The target is the tetratrico peptide repeat group 5 domain-containing protein from Aeromonas.

Target sequence: MKQLNTLKAEGRIEEARQHGLLQLIEHPTHAELHYEVASLHDMLGREAQAIPLYQKAVSLGLGESSLRGALLGLGSSYRTTGRHAEALATFDEALSRFPDAVEFKVFRAMTCYNLGRSKEGMETLLGILATTTTDPALLPYRRAMALYAEDLDRRW

Starting minibinder sequence: SYRRYLRRLVARVEEEHRTGEHGGRSPPSAELAYEAAQLLAYYMEHDPDSPRVDAAAEVIEVALA

Predicted complex (target, then binder):
């Protein structure tokens, strides 16, 4: 853990990945360590290898903050590797656990696009924009955006 | 069987180490796979029910990917 954190702080991510993998062998039930090593693979663009590590971290039991991060990393890794149905299922599970987590809604919307459900994706993003924007140019249109978020094909 | 799969996994890594034929993997990744295979072989022999057996196998699989 100390050497792993030192390597990460110094930006030596590939060395951190290799050190972390060896540490997992000696600490095979350490949930947070699996999450840390999964995220290192993710940082290096090795999403396919990150997936089983995220899955193991989740199955071993993470604190809520780490679980939230691991489900985002897992779903994002599924999406990036073309496993779009599994990404969608992961984000749906994450939203059942963290219903107010906007980041899962955003990544789920991107996955909807990958699945040919662009209308649903756009509706989701408009809903988020309508509830979160502080841009003065958008504030007058918040109600319109919320109505289009219900049905993008809405006619007046 | 799963034990046969694990023995084959170790044998594959040991053969690649002996010949130097690592399928284009970097020397650190090949060394990682070999170190993990030595641990897998050790725990299979001395503590086969340890969760470290599965952990070592997983590390080998990641390193070989």

Every structure and outcome below reflects a computational prediction of the interface, not a laboratory measurement.

The first step makes L32V in helix 2 of the binder, and the predicted verdict is greatly improved binding. L32 rests against target L21 and L22; the shorter, branched valine keeps both and adds target Q18. Elsewhere, binder P28 also meets target Q18, binder E58 forms a salt bridge with target K56, and binder R52 trades a hydrogen bond to the backbone of target E26 for contact with target I25. Such widespread changes suggest that a smaller side chain lets the whole binder settle more favorably. L32V enters the working design.

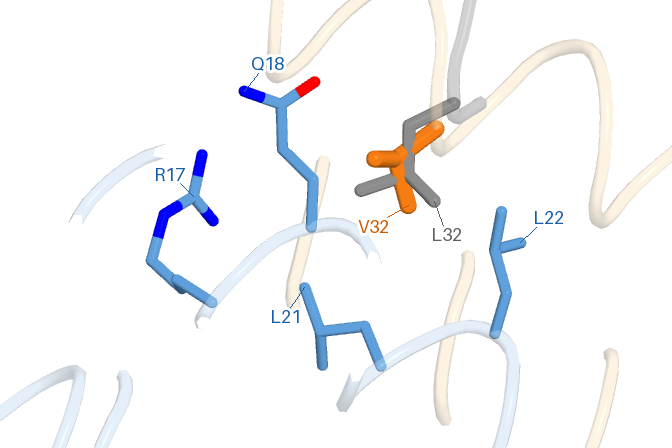
L32V is shown with the old side chain in gray, the new one in orange, and target R17, Q18, L21 and L22 in blue. In every panel, a dashed line is a polar contact in that particular model; some don't hold up in repeat predictions, and the text doesn't count them.

The next step, R52I in helix 3, lowers predicted affinity sharply. The arginine lies against target I25 and P28 and forms a salt bridge with target E26. Isoleucine makes no stable contact with the target, and the binder adopts a different pose. Lacking both the reach and the positive charge of arginine, it probably cannot anchor this end of the helix. The working design keeps R52.

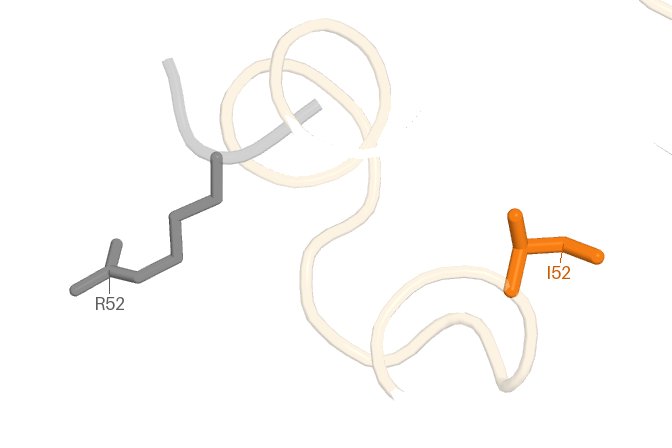
R52I is shown with the earlier binder laid onto the new pose, where no target residue is near enough to be drawn.

According to the prediction, Y43M in helix 2 makes the binder worse at holding the target. The tyrosine hydrogen-bonds to target E26, whereas methionine has no hydroxyl to offer and finds no lasting partner. Binder L39 also loses target I25, and binder E58 loses its salt bridge with target K56. New hydrogen bonds, from E58 to target H34 and from the backbone of binder A63 to target Q49, apparently do not compensate. Y43 stays.

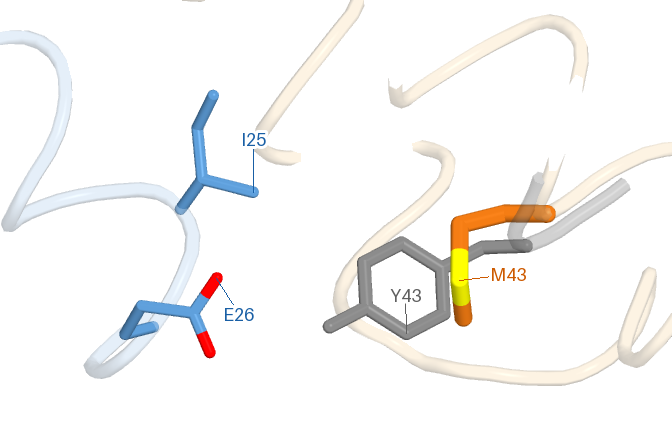
Y43M is shown beside target I25 and E26.

The computed verdict on A65Y, in the binder's C-terminal loop, is essentially unchanged binding. Alanine only grazes target Q49, while the tyrosine lies against both A48 and Q49 of the target. The added contact may count for little because it comes from the end of the chain, which tends to be mobile. The substitution is not carried forward.

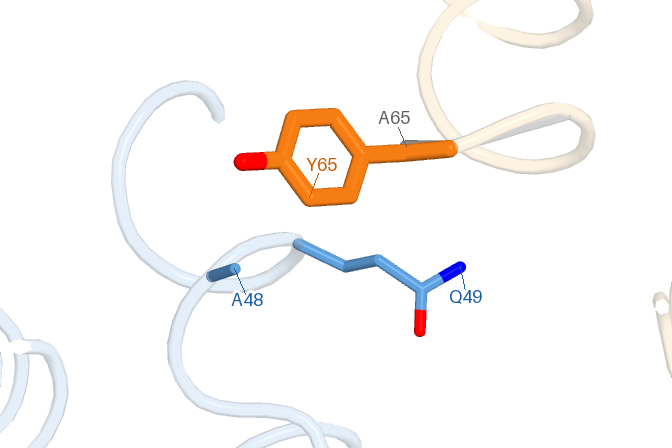
A65Y is shown beside target A48 and Q49.

S29E+A65N, which alters the start of helix 2 and the C-terminus, lowers modelled affinity by a wide margin. Binder S29 hydrogen-bonds to target R17; glutamate gives this up for a salt bridge with target R46 and a hydrogen bond to target Q49. At binder position 65, a faint contact with target Q49 becomes a hydrogen bond to the backbone of target A48. These contacts look favorable and do not explain the loss, nor can this step assign it to either substitution. Neither is kept.

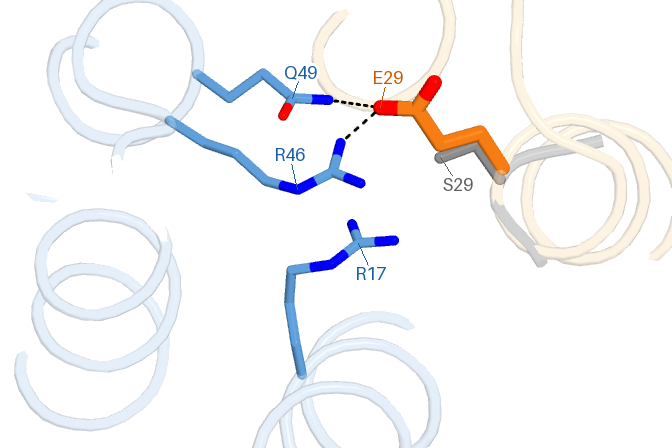
S29E is shown with target R17, R46 and Q49.

S29K is predicted to leave the binder worse at holding the target. The serine's hydrogen bond to target R17 disappears, and the lysine puts a positive charge close to target R46. Repulsion in a patch lined by arginines is the likely cost. The working design is unchanged.

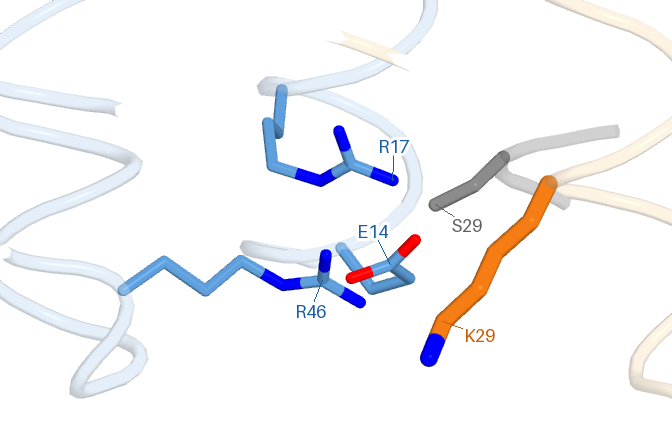
S29K is shown with target E14, R17 and R46.

For S29D, the predicted verdict is improved binding. Where serine offers a hydrogen bond to target R17, aspartate forms salt bridges with target R17 and R46 and hydrogen-bonds to target Q49. A carboxylate on a short side chain seems well placed to engage the neighboring arginines together, and a preference for negative charge agrees with the lysine result. S29D joins L32V in the working design.

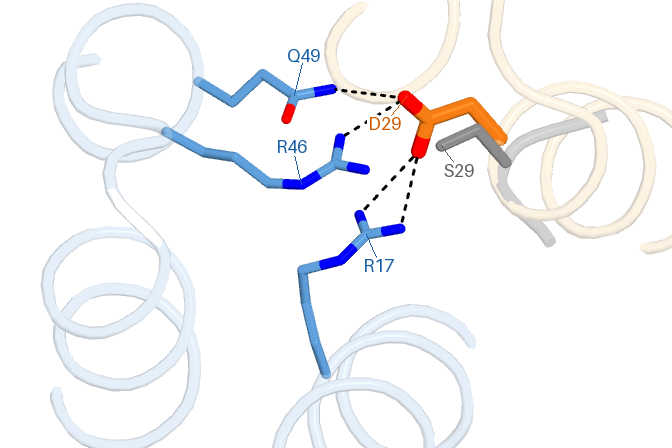
S29D is shown with target R17, R46 and Q49.

The effect of D29E+R52I is a steep fall in predicted affinity. In the working design, D29 pairs with target R17 and R46, while R52 pairs with target E26 and touches target I25. The variant cannot be placed on the target with confidence, so its contacts are unknown. R52I is already damaging alone in an earlier step, but the share due to D29E cannot be read from this pair. Both are set aside.

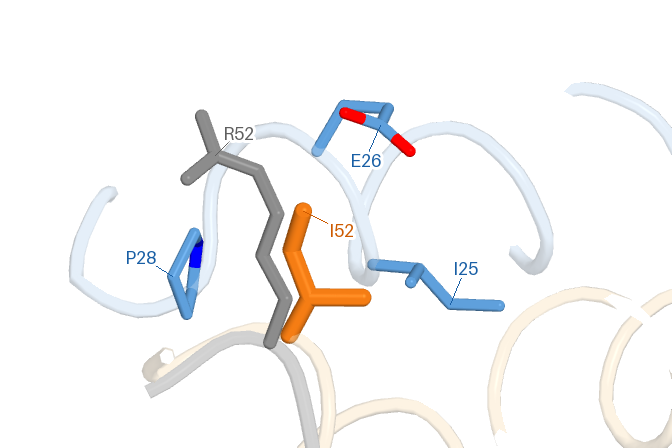
R52I is shown near target I25, E26 and P28, with the variant laid onto the earlier design's pose.

According to the prediction, D29E alone makes the binder much worse at holding the target. Glutamate keeps the salt bridges with target R17 and R46 and the hydrogen bond to target Q49. Its charge, however, now lies near the acidic target E14, and binder P28 loses contact with target Q18. The extra methylene may introduce repulsion and shift the start of the helix, so length appears to matter here as well as charge. This could also account for some of the S29E+A65N result. D29 stays.

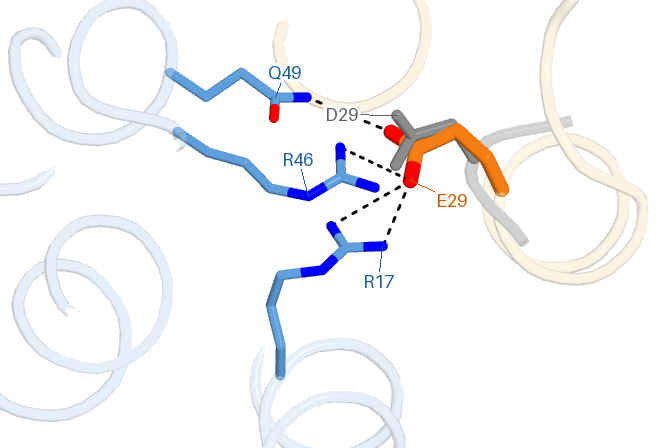
D29E is shown with target R17, R46 and Q49.

The modelled verdict on D29W+E35Y, both in helix 2, is greatly reduced binding. No reliable pose emerges, so only the old contacts can guide interpretation. Tryptophan removes the charge that pairs with target R17 and R46, and tyrosine replaces a glutamate that rests on target L22. Lost salt bridges and added bulk are plausible causes, although the substitutions cannot be separated. Neither is adopted.

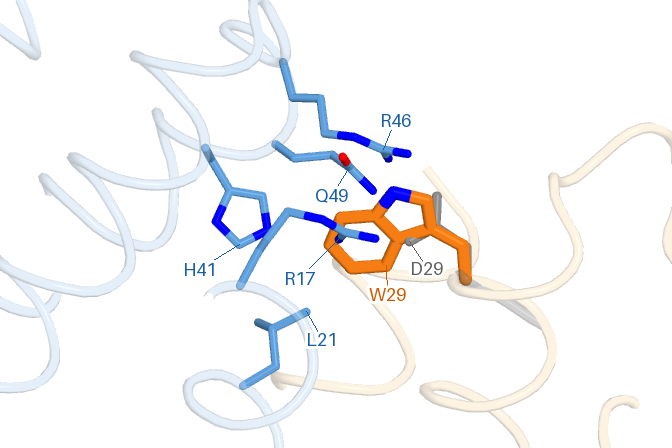
D29W is shown among target R17, L21, H41, R46 and Q49, with the variant laid onto the earlier design's pose.

V62M, in helix 3, strongly lowers computed affinity. Like valine, methionine lies against target Q49 and L53 and hydrogen-bonds to Q49 through its backbone, so the local contacts do not explain the result. Farther away, binder D29, A55 and E58 lose their respective links to target Q49, P28 and K56. Binder P28 gains contact with target E14, and binder Y43 and R52 make further contacts with target E26. The longer side chain may disturb how the binder sits as a whole. The working design retains V62.

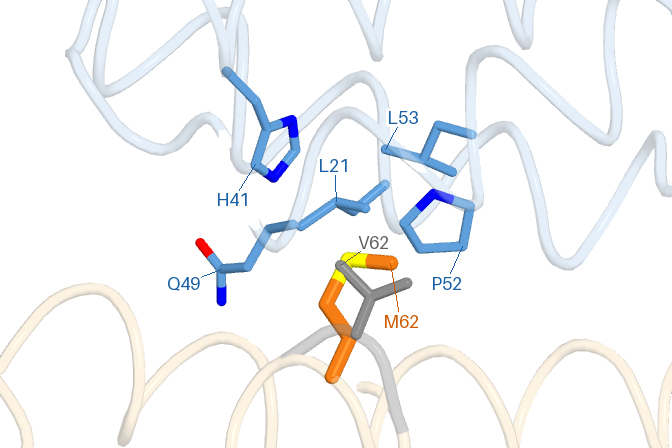
V62M is shown with target L21, H41, Q49, P52 and L53.

With E35D in helix 2, the binder is predicted to be about as good at holding the target as before. Both acids rest against target L22, and neither forms a salt bridge with the target. With no charged partner to reach, the difference in length probably matters little. E35 remains in the working design.

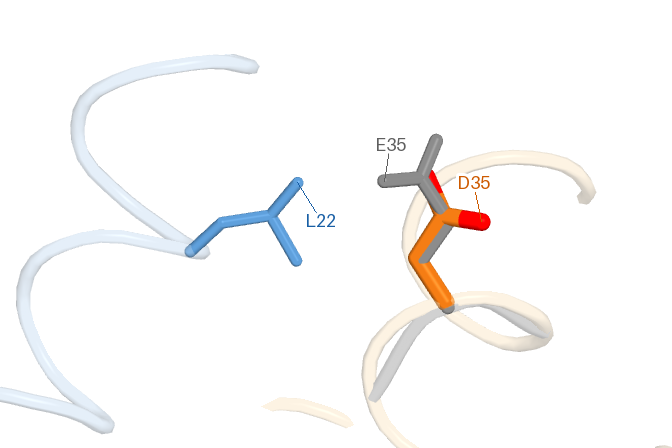
E35D is shown beside target L22.

The predicted verdict on A63N, near the end of helix 3, is much weaker binding. Alanine only brushes target Q49, while asparagine hydrogen-bonds to target R17. At the same time, binder D29 loses its hydrogen bond to target Q49 and binder R52 loses contact with target I25. Since R17 is already a partner of D29, the new amide may unsettle an existing polar network, or its hydrogen bond may not repay the cost of shedding water. The substitution is not kept.

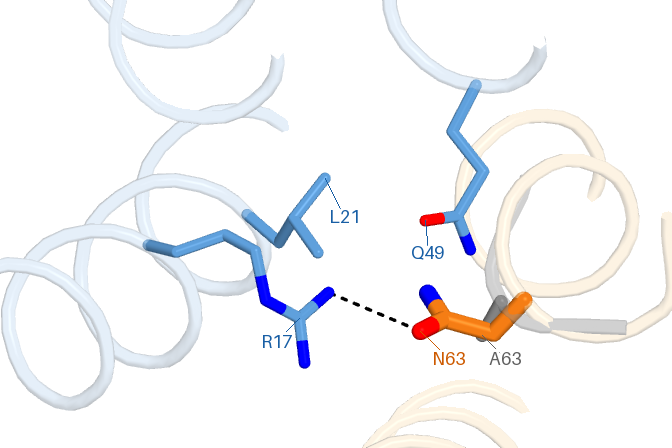
A63N is shown with target R17, L21 and Q49.

P51Y, at the start of helix 3, brings a large drop in expected affinity. Both proline and tyrosine sit against target P28. Elsewhere, binder V62 loses its packing against target Q49, and binder P28 gains contact with target E14. These modest changes do not clearly account for the drop; proline's compact ring and constrained backbone may help position the helix. P51 stays.

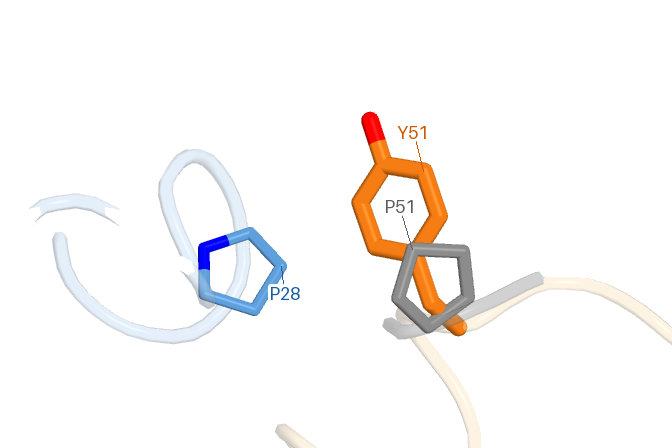
P51Y is shown beside target P28.

According to the prediction, L39A in helix 2 makes the binder no clearly better or worse at holding the target. Alanine still touches target I25, as leucine does, and binder V62 gains contact with target L21. The bulk of leucine thus seems dispensable, perhaps because helix 3 also covers target I25. The working design keeps L39.

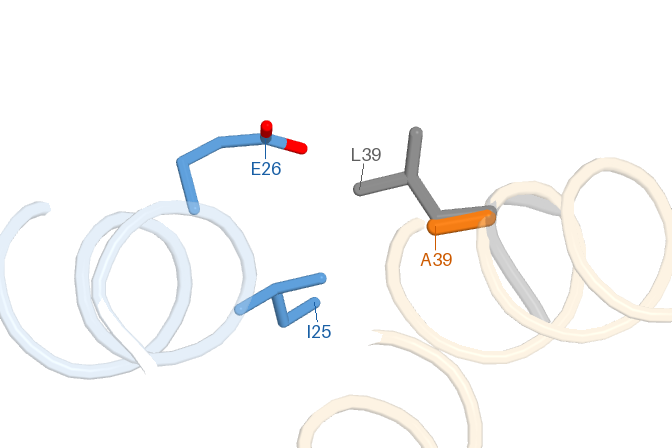
L39A is shown beside target I25 and E26.

On V32Y, in helix 2, the computed verdict is greatly reduced binding. Valine fits against target Q18 and L21 in the working design, whereas the tyrosine variant has no dependable placement from which to read contacts. A lack of room for the aromatic ring is a reasonable inference, consistent with valine also outperforming leucine here. V32 is retained.

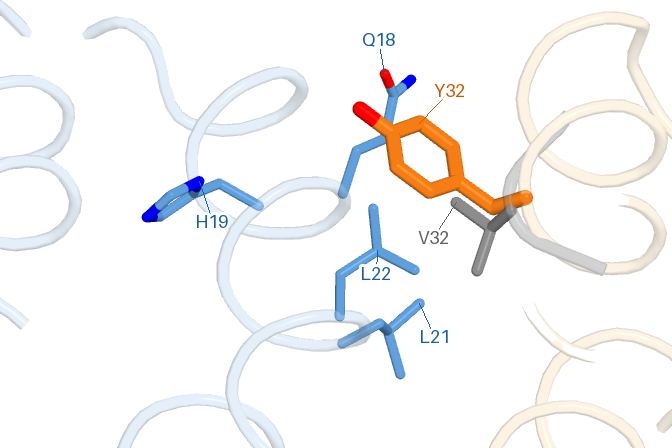
V32Y is shown near target Q18, H19, L21 and L22, with the variant laid onto the earlier design's pose.

E58L+A63L, both in helix 3, raises predicted affinity. Binder L58 replaces the salt bridge to target K56 with packing against target P52, L53 and K56. Binder L63 reaches target L21, where alanine only skims target Q49. Binder D29 shifts its hydrogen bond from target Q49 to Q18 and binder V62 gains target H41, while binder P28 loses target Q18 and binder V32 loses target L21. Burial of more nonpolar surface probably outweighs the losses, though neither leucine can be credited alone. Both enter the working design.

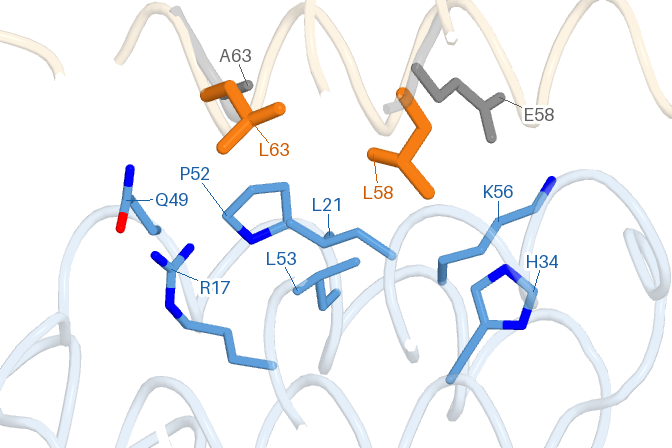
E58L+A63L is shown with target R17, L21, H34, Q49, P52, L53 and K56.

The best design overall carries S29D+L32V+E58L+A63L. Its interface is modelled with confidence, and it is predicted to bind far better than the starting design.

Final sequence: SYRRYLRRLVARVEEEHRTGEHGGRSPPDAEVAYEAAQLLAYYMEHDPDSPRVDAAALVIEVLLA

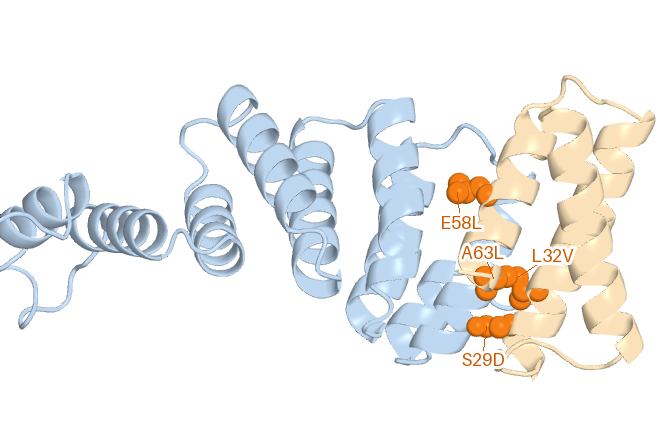
The whole final complex is shown with the target in pale blue, the binder in pale orange, and the side chains that differ from the start as orange spheres.

Against this target, the predictions favor a binder whose helices 2 and 3 cover the nonpolar surface formed by target L21, L22, I25, P28 and L53, with well-placed charges at its edges. Binder position 29 does best with aspartate, a short acid that pairs with target R17 and R46; serine, lysine and the longer glutamate all fare worse. Binder position 52 favors arginine over isoleucine. In the final model it lies against target I25 and P28 and hydrogen-bonds to the backbone of target I25 and E26, without the earlier salt bridge, so its reach and hydrogen bonding may matter as much as its charge.

For packing, the predictions favor compact side chains at binder V32, P51 and V62, where every larger replacement tried is costly. Binder A55, A56 and V59 complete this surface but are not varied. Added nonpolar bulk is favored at binder positions 58 and 63, as a pair of leucines, while asparagine at 63 is best avoided. Tyrosine is preferred to methionine at binder position 43, although it is not among the final contacts. Binder positions 35, 39 and 65 tolerate the substitutions tried without a clear gain. An added hydrogen bond or salt bridge does not by itself improve predicted binding; the side chain that supplies it must apparently also suit the space and the neighboring charges.